Biochemist: The target is a phage head-tail adapter protein from Alphaproteobacteria: MPGKSLIERIRFERPVSASDGQGGRKDGWETVITCRAQYTRLRGSEMVLADRLEGIQATVIRVRSAAQTRAVTTDWRIVDDRTGETFNIRSSIETDDRIYIDFAAESGVAT

The starting nanobody is: EVQLVESGGGLVQPGRSLTLSCAASGFTFSNSVLGWYRQAPGKQRELVAAIVNSLTIYADSVKGRFTISRDNAKNSIYLQMNSLRPEDTALYYCAKFPSLMAVQDGNTEGVYWGQGTQVTVSS

Co-folded model of the target and the binder:
């Protein structure tokens, strides 16, 4: 198909907590899905964080809609498999034709 | 059937404010990609703002002056327009987008439009 291509390789990771052996819990991530994606930057995007407005540049990360990718929730994260860059998922929107899911995601830097 | 009904347009002086409203029906409102486009005479429609959940997107020309918001209980989105300029004169359309990527693509295929509400900024 000419034009659009899902050329990036990503992982969807689910948060997990495990015992640390000391009566506490240790947070971590479990890779559940590895798949191809297309990135598009959203210029002018922003989000209110902690009662302040921040100019957070969101990235649309598009993947094929499938039972596995439809199961992703906003507490999961996306990791670029090549670069290791992490993204927090803010929304998941299946396209009206149901071929793709567009994830609105932002870089995983603390904010 | 998807329906989008805009209101709140009018004639205002430069520097003043207006709030546009869009009441939506005929689709699941939560998690929908909604927004505002505008079209000035002789120009193509251009994105003004869009919203999905807590994410907002603004055109550079309106950022800092316009605020989009959503009220899920009323199935409505709003556009607060402050510091209006003559260049903001346009027909403002509420829109439902078929995907998040479609917001900035400029492709109107699959977009649902309201009838539009006129905003005129003139001294």
């Amino acid at each position: 198909m000419p034009g659009k291509s899902l050329i990036e390789r990503i992982r969807f990771e689910r948060p997990v907590s495990a015992s640390d052996g000391q009566g506490g819990r240790k947070d971590g991530w479990e890779t559940v899905i590895t798949c191809r994606a297309q990135y598009t930057r959203l210029r002018g995007s922003e989000m209110v964080l902690a009662d302040r407005l921040e100019g957070i540049q969101a990235t649309v990360i598009r993947v094929r809609s499938a039972a596995q990718t439809r199961a992703v929730t906003t507490d999961w994260r996306i990791v670029d498999d090549r670069t290791g860059e992490t993204f927090n998922i803010r929304s998941s929107i299946e396209t009206d034709d149901r071929i793709y899911i567009d994830f609105a995601a932002e870089s995983g830097v603390a904010t | 059937e998807v329906q989008l009904v805009e209101s709140g347009g009018g004639l205002v002086q430069p520097g003043r404010s207006l709030t546009l409203s869009c009441a939506a029906s005929g689709f699941t409102f939560s998690n929908s990609v909604l927004g505002w486009y505008r079209q000035a005479p002789g120009k193509q429609r251009e994105l003004v703002a869009a919203i999905v959940n807590s994410l907002t997107i603004y055109a550079d020309s309106v950022k800092g002056r316009f605020t989009i918001s959503r009220d899920n209980a009323k199935n409505s989105i709003y556009l607060q327009m402050n510091s209006l300029r003559p260049e903001d004169t346009a027909l403002y359309y509420c829109a439902k987008f078929p995907s998040l990527m479609a917001v900035q693509d400029g492709n109107t295929e699959g977009v649902y439009w309201g009838q539009g509400t006129q905003v005129t900024v003139s001294s």

Where do they meet?

Structural biologist: Mostly along the target's strands. Numbering each chain sequentially, the binder's CDR2 lies against target Leu42 to Met47, while CDR3 covers target Val60, Arg62, Asp96 and Asp102. All structures and binding effects here are computed, not measured, and may be mistaken.

Biochemist: What's F97W+S99T likely to do to binding?

Structural biologist: Likely diminish it greatly. Binder Ser99 hydrogen-bonds to target Arg62 and rests against Thr95, while binder Phe97 grazes target Asp96. The variant cannot be placed reliably, perhaps because of added bulk at either position.

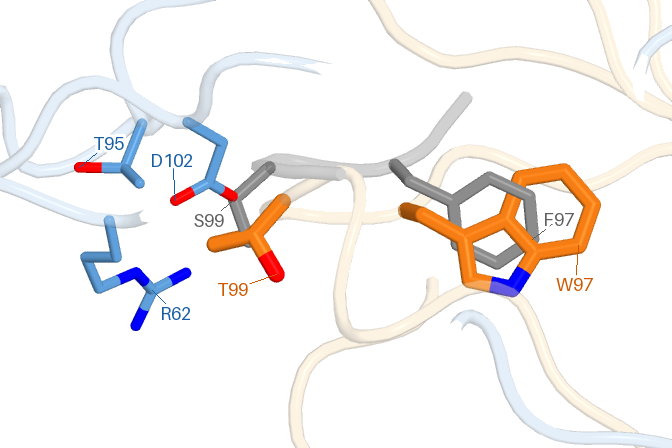
F97W+S99T near target Arg62, Thr95 and Asp102, with old side chains gray, new ones orange and target residues blue. Dashes in these pictures mark polar contacts in a single prediction; the description keeps to bonds found in a majority of the models.

Biochemist: How would T56R+Q104V change the interaction?

Structural biologist: It's predicted to strengthen it. Binder Gln104 touches target Leu42 and hydrogen-bonds to the Arg43 backbone; valine instead meets a largely nonpolar patch of target Thr40, Leu42, Met47 and Val60. The binder shifts, moving its residue 56 backbone bond from target Glu46 to Ala50 and losing its Lys63 salt bridge. This becomes the parent sequence.

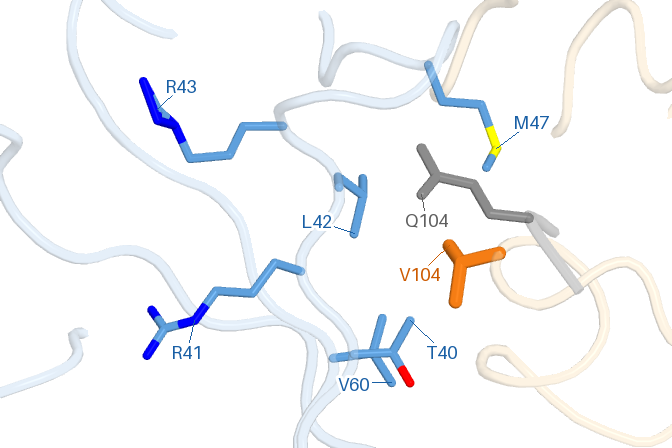
Q104V beside target Thr40, Leu42, Met47 and Val60.

Biochemist: Consider L55R+M101W. Does it raise, lower or preserve binding?

Structural biologist: Lowers it sharply in the prediction, leaving no dependable arrangement. Binder Leu55 sits against target Leu49 and Ala104, and binder Met101 against target Gln38, Val60 and Arg62. Charge on a nonpolar surface or an oversized ring could be responsible.

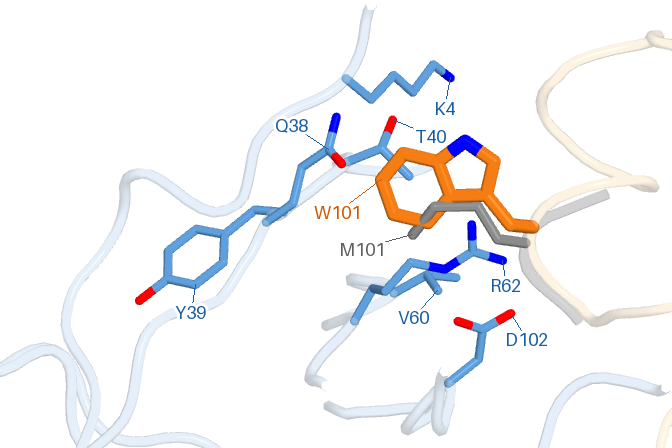
M101W near target Gln38, Val60 and Arg62.

Biochemist: How does V33D+Y58S change affinity?

Structural biologist: Predicted affinity plunges, and no convincing complex emerges. Binder Val33 borders target Ile93, probably a poor neighbour for a carboxylate. Binder Tyr58 pairs backbones with target Val48 and covers Ala50, so its replacement might contribute.

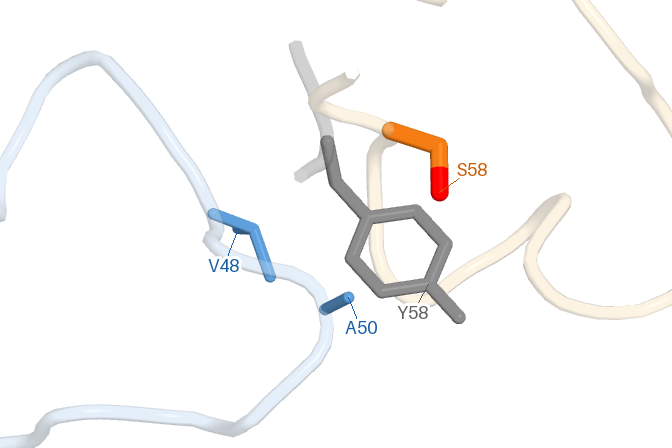
Y58S beside target Val48 and Ala50.

Biochemist: What is the net effect of P98K+M101S?

Structural biologist: A net loss in predicted binding. Binder Lys98 keeps proline's backbone bond to target Asp96 but loses its packing. Binder Ser101 adds a hydrogen bond to target Asp102 while giving up methionine's packing. Several CDR2 contacts go too.

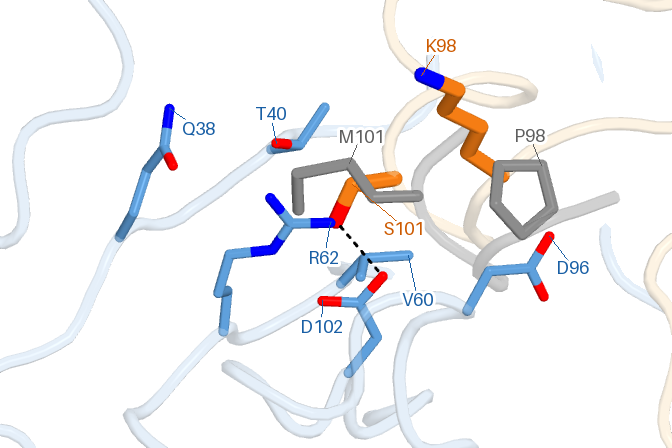
P98K+M101S near target Val60, Arg62, Asp96 and Asp102.

Biochemist: What's R56T+N107D likely to do?

Structural biologist: Likely nothing. Threonine keeps arginine's backbone bond to target Ala50, and binder residue 107 makes no lasting contact either way. Since restoring threonine costs little here, Q104V probably explains the earlier gain.

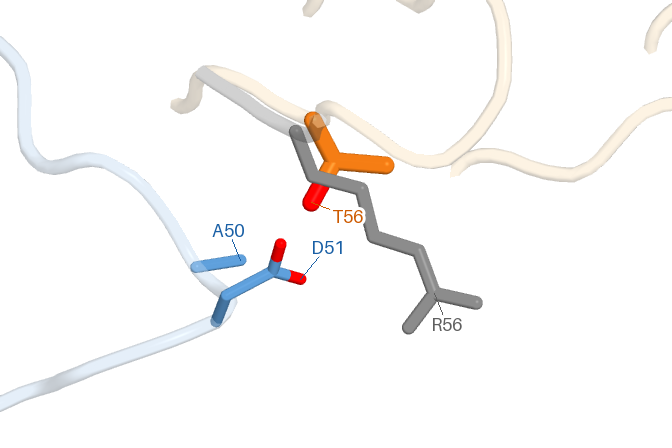
R56T beside target Ala50 and Asp51.

Biochemist: How would N53L+K96D change the interaction?

Structural biologist: It's expected to weaken it severely. Binder Lys96 forms a salt bridge with target Asp96, and aspartate puts two negative charges together instead. That repulsion is a plausible cause, though not isolated: binder Leu53 now brushes target Ile93, and CDR2 loses backbone bonds.

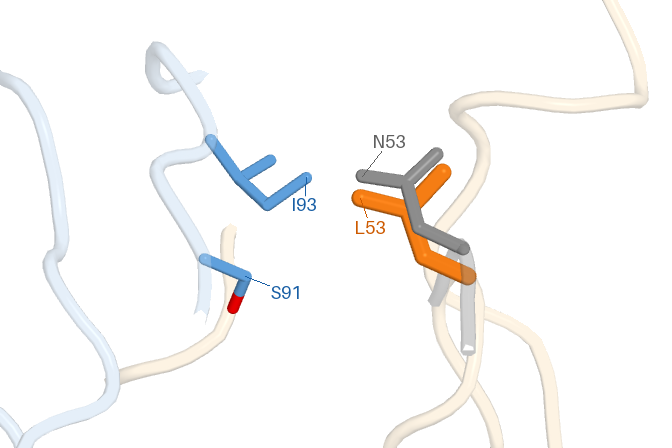
N53L near target Ser91 and Ile93.

Biochemist: Does I57P+S99N raise, lower or preserve binding?

Structural biologist: Lowers it greatly, as modelled. Binder residue 57 still touches target Met47 and Leu49, and binder residue 99 still bonds to target Arg62, so their contacts don't explain it. Proline may distort the strand, since binder Asp60 loses its backbone bond to target Glu46.

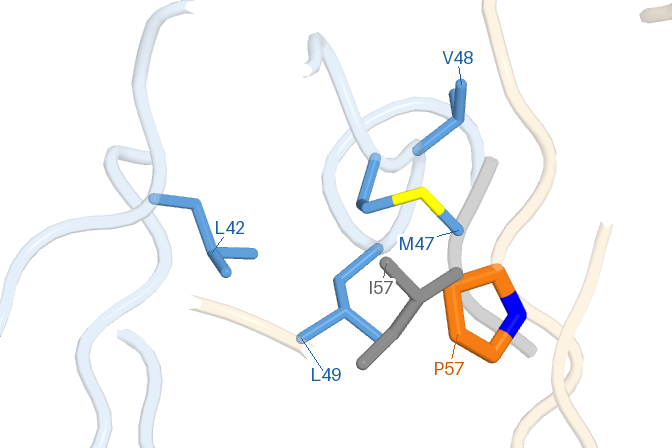
I57P beside target Met47, Val48 and Leu49.

Biochemist: How does P98K+V104L change affinity?

Structural biologist: It lowers predicted affinity. Binder Lys98 retains proline's contacts in this step, but Leu104 keeps only target Thr40 and Val60, losing Leu42 and Met47. The longer side chain may fit less well, although P98K could share the blame.

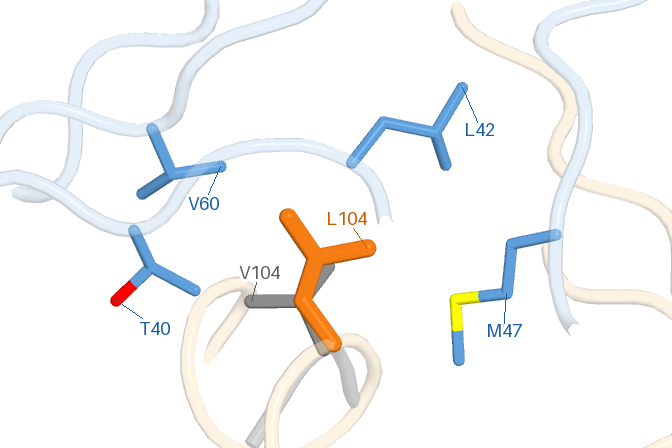
V104L near target Thr40, Leu42, Met47 and Val60.

Biochemist: What is the net effect of N31K?

Structural biologist: A net gain in predicted binding, and it joins the parent sequence. Both side chains only skim target Ile93, so the benefit may be indirect. Binder Asn53 gains a hydrogen bond to the target's Ser92 backbone, binder Leu55 trades target Ala104 for Arg90, and binder Met101 reaches target Thr40.

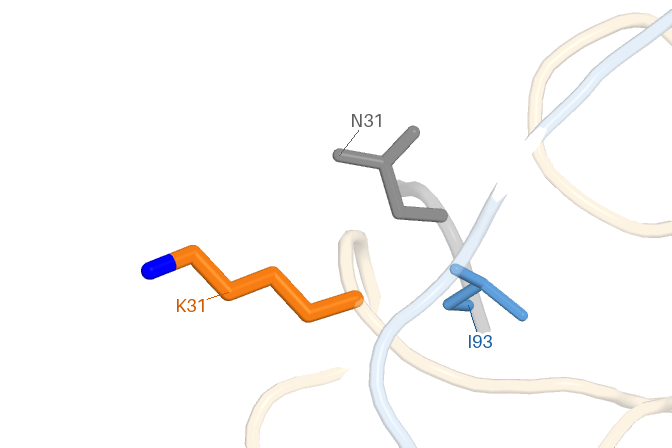
N31K beside target Ile93.

Biochemist: What's I57F likely to do?

Structural biologist: Likely very little. Isoleucine lies against target Met47 and Leu49, phenylalanine against Leu42 and Leu49, apparently an even exchange of hydrophobic contacts. The parent sequence keeps isoleucine.

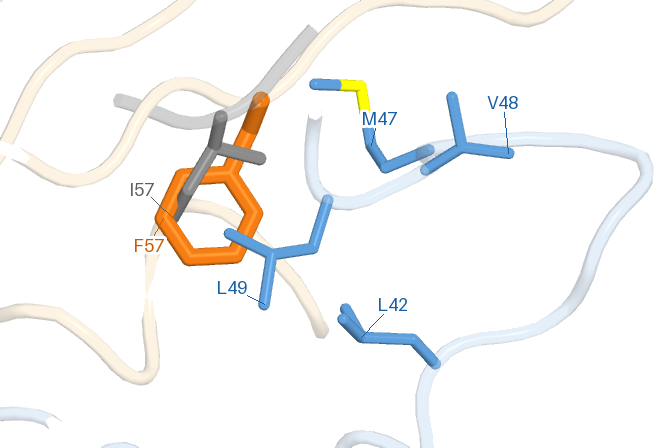
I57F near target Leu42, Met47 and Leu49.

Biochemist: How would Y58V change the interaction?

Structural biologist: No change is predicted, so tyrosine stays. Valine keeps the backbone bond to target Val48 and touches Ala50, suggesting the ring is dispensable. Binder Arg56 gains a salt bridge to target Asp51, while binder Ile57 leaves target Leu49.

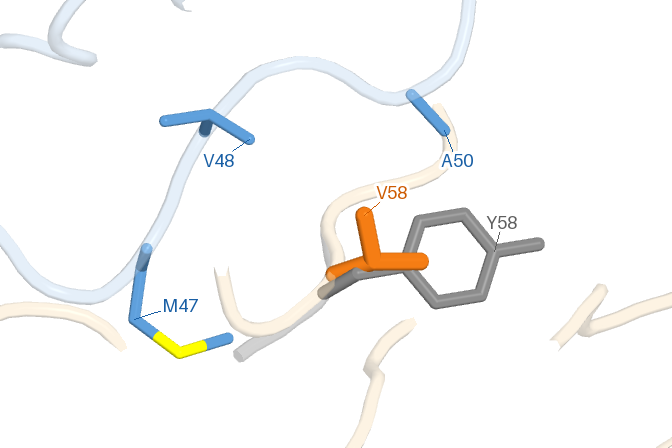
Y58V beside target Met47, Val48 and Ala50.

Biochemist: Consider R56F+M101H. Does it raise, lower or preserve binding?

Structural biologist: Lowers predicted binding steeply. Binder Phe56 adds packing against target Ala50. Binder His101 hydrogen-bonds to target Gln38 and Thr40 but loses methionine's contact with Val60. A polar ring may suit that spot poorly, though the mutations aren't separated.

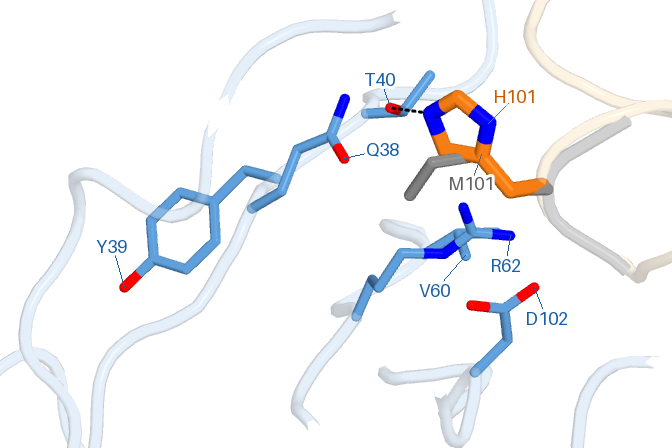
M101H near target Gln38, Thr40, Val60 and Arg62.

Biochemist: How does S32V+N53D change affinity?

Structural biologist: Computed affinity falls. Binder Asn53 hydrogen-bonds to target Ser91 and the Ser92 backbone; aspartate loses both bonds, perhaps because its side chain lacks a donor. Binder residue 32 also loses its faint contact with target Ile93.

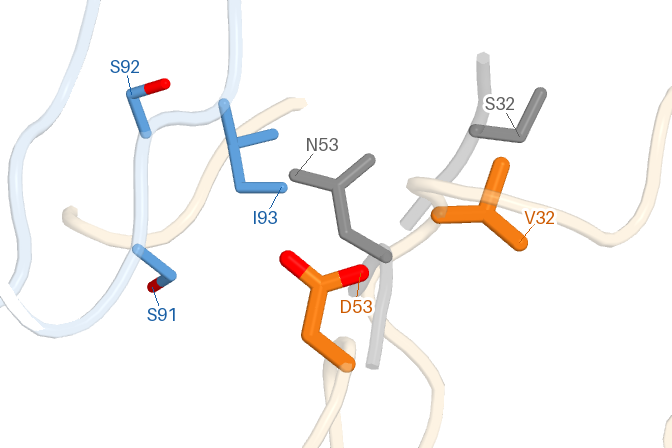
S32V+N53D beside target Ser91, Ser92 and Ile93.

Biochemist: What is the net effect of M101A+G110F?

Structural biologist: None is predicted, and neither mutation is kept. Alanine gives up methionine's packing but retains the backbone bond to target Asp102, so a long side chain seems unnecessary. Binder residue 110 has no persistent contact before or after.

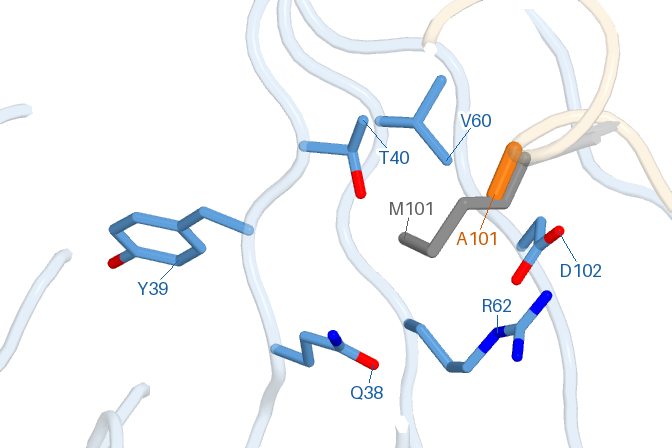
M101A near target Val60, Arg62 and Asp102.

Biochemist: What's R56P+M101V likely to do to binding?

Structural biologist: It's predicted to enhance it, and both enter the parent sequence. Binder Pro56 keeps the backbone bond to target Ala50, adds packing there and may stiffen CDR2. Binder Val101 leaves target Gln38 and Thr40 but holds Val60, Arg62 and Asp102. Either mutation could supply the gain.

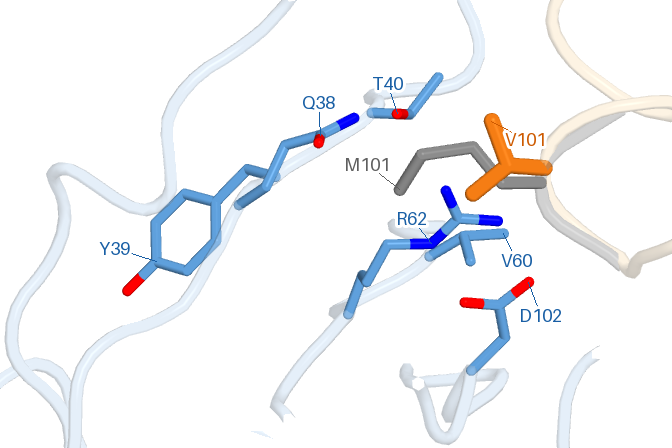
M101V beside target Val60, Arg62 and Asp102.

Biochemist: How would V33Y+P98K change the interaction?

Structural biologist: It would weaken it drastically, by the prediction, with no trustworthy placement left. Binder Val33 now nestles against target Ile93, where tyrosine may be too large. Losing binder Pro98 could also loosen the loop at target Asp96.

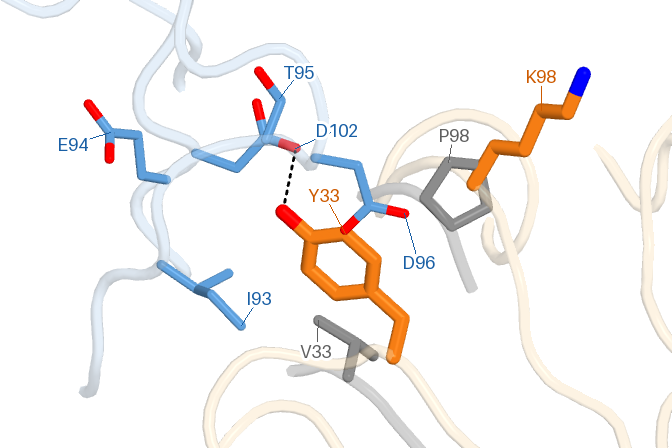
V33Y+P98K near target Ile93, Thr95 and Asp96.

Biochemist: Does N53R raise, lower or preserve binding?

Structural biologist: Preserves it, as modelled. Arginine loses the bond to target Ser91 but keeps the one to the Ser92 backbone, consistent with a donor being useful here. Asparagine stays.

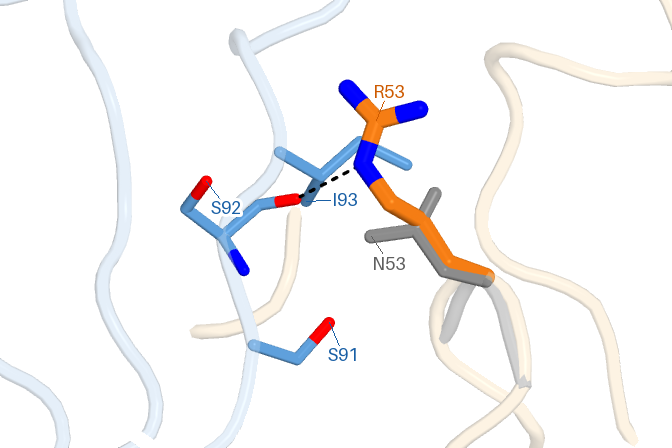
N53R beside target Ser91, Ser92 and Ile93.

Biochemist: Which design ranks highest overall?

Structural biologist: N31K+T56P+M101V+Q104V, predicted to bind far better than the start, with a confidently modelled interface: EVQLVESGGGLVQPGRSLTLSCAASGFTFSKSVLGWYRQAPGKQRELVAAIVNSLPIYADSVKGRFTISRDNAKNSIYLQMNSLRPEDTALYYCAKFPSLVAVVDGNTEGVYWGQGTQVTVSS

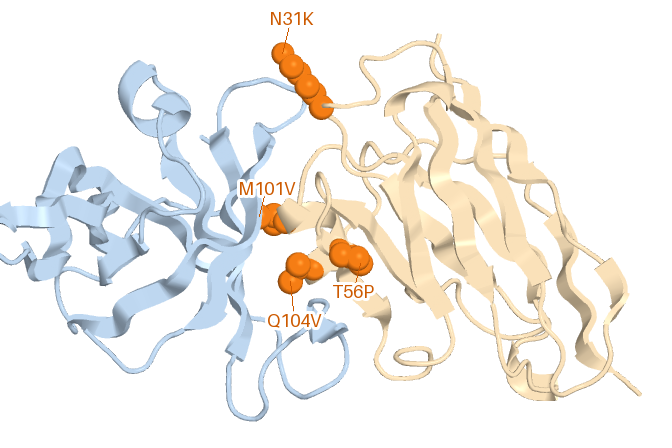
The final complex, with the target pale blue, the binder pale orange and side chains differing from the start as orange spheres.

Biochemist: What does this target want from a binder?

Structural biologist: The predictions favor backbone pairing of binder residues 56, 58 and 60 with target Ala50, Val48 and Glu46. Side chains there have some freedom: proline fits at 56, isoleucine or phenylalanine at 57, tyrosine or valine at 58. Around target Ser91 to Ile93, they favor binder Lys31, a compact nonpolar residue at 33 and a hydrogen-bond donor at 53.

In CDR3, they favor Lys96 and Pro98 facing target Asp96, Ser99 bonding to target Arg62, and the binder's Leu100, Val101 and Val104 covering the patch around target Val60.

They argue against acidic residues at binder 33, 53 or 96, rings at 33 or 101, arginine at 55, proline at 57, and replacing Pro98 or Ser99. Those warnings all come from paired mutations, so each is an inference.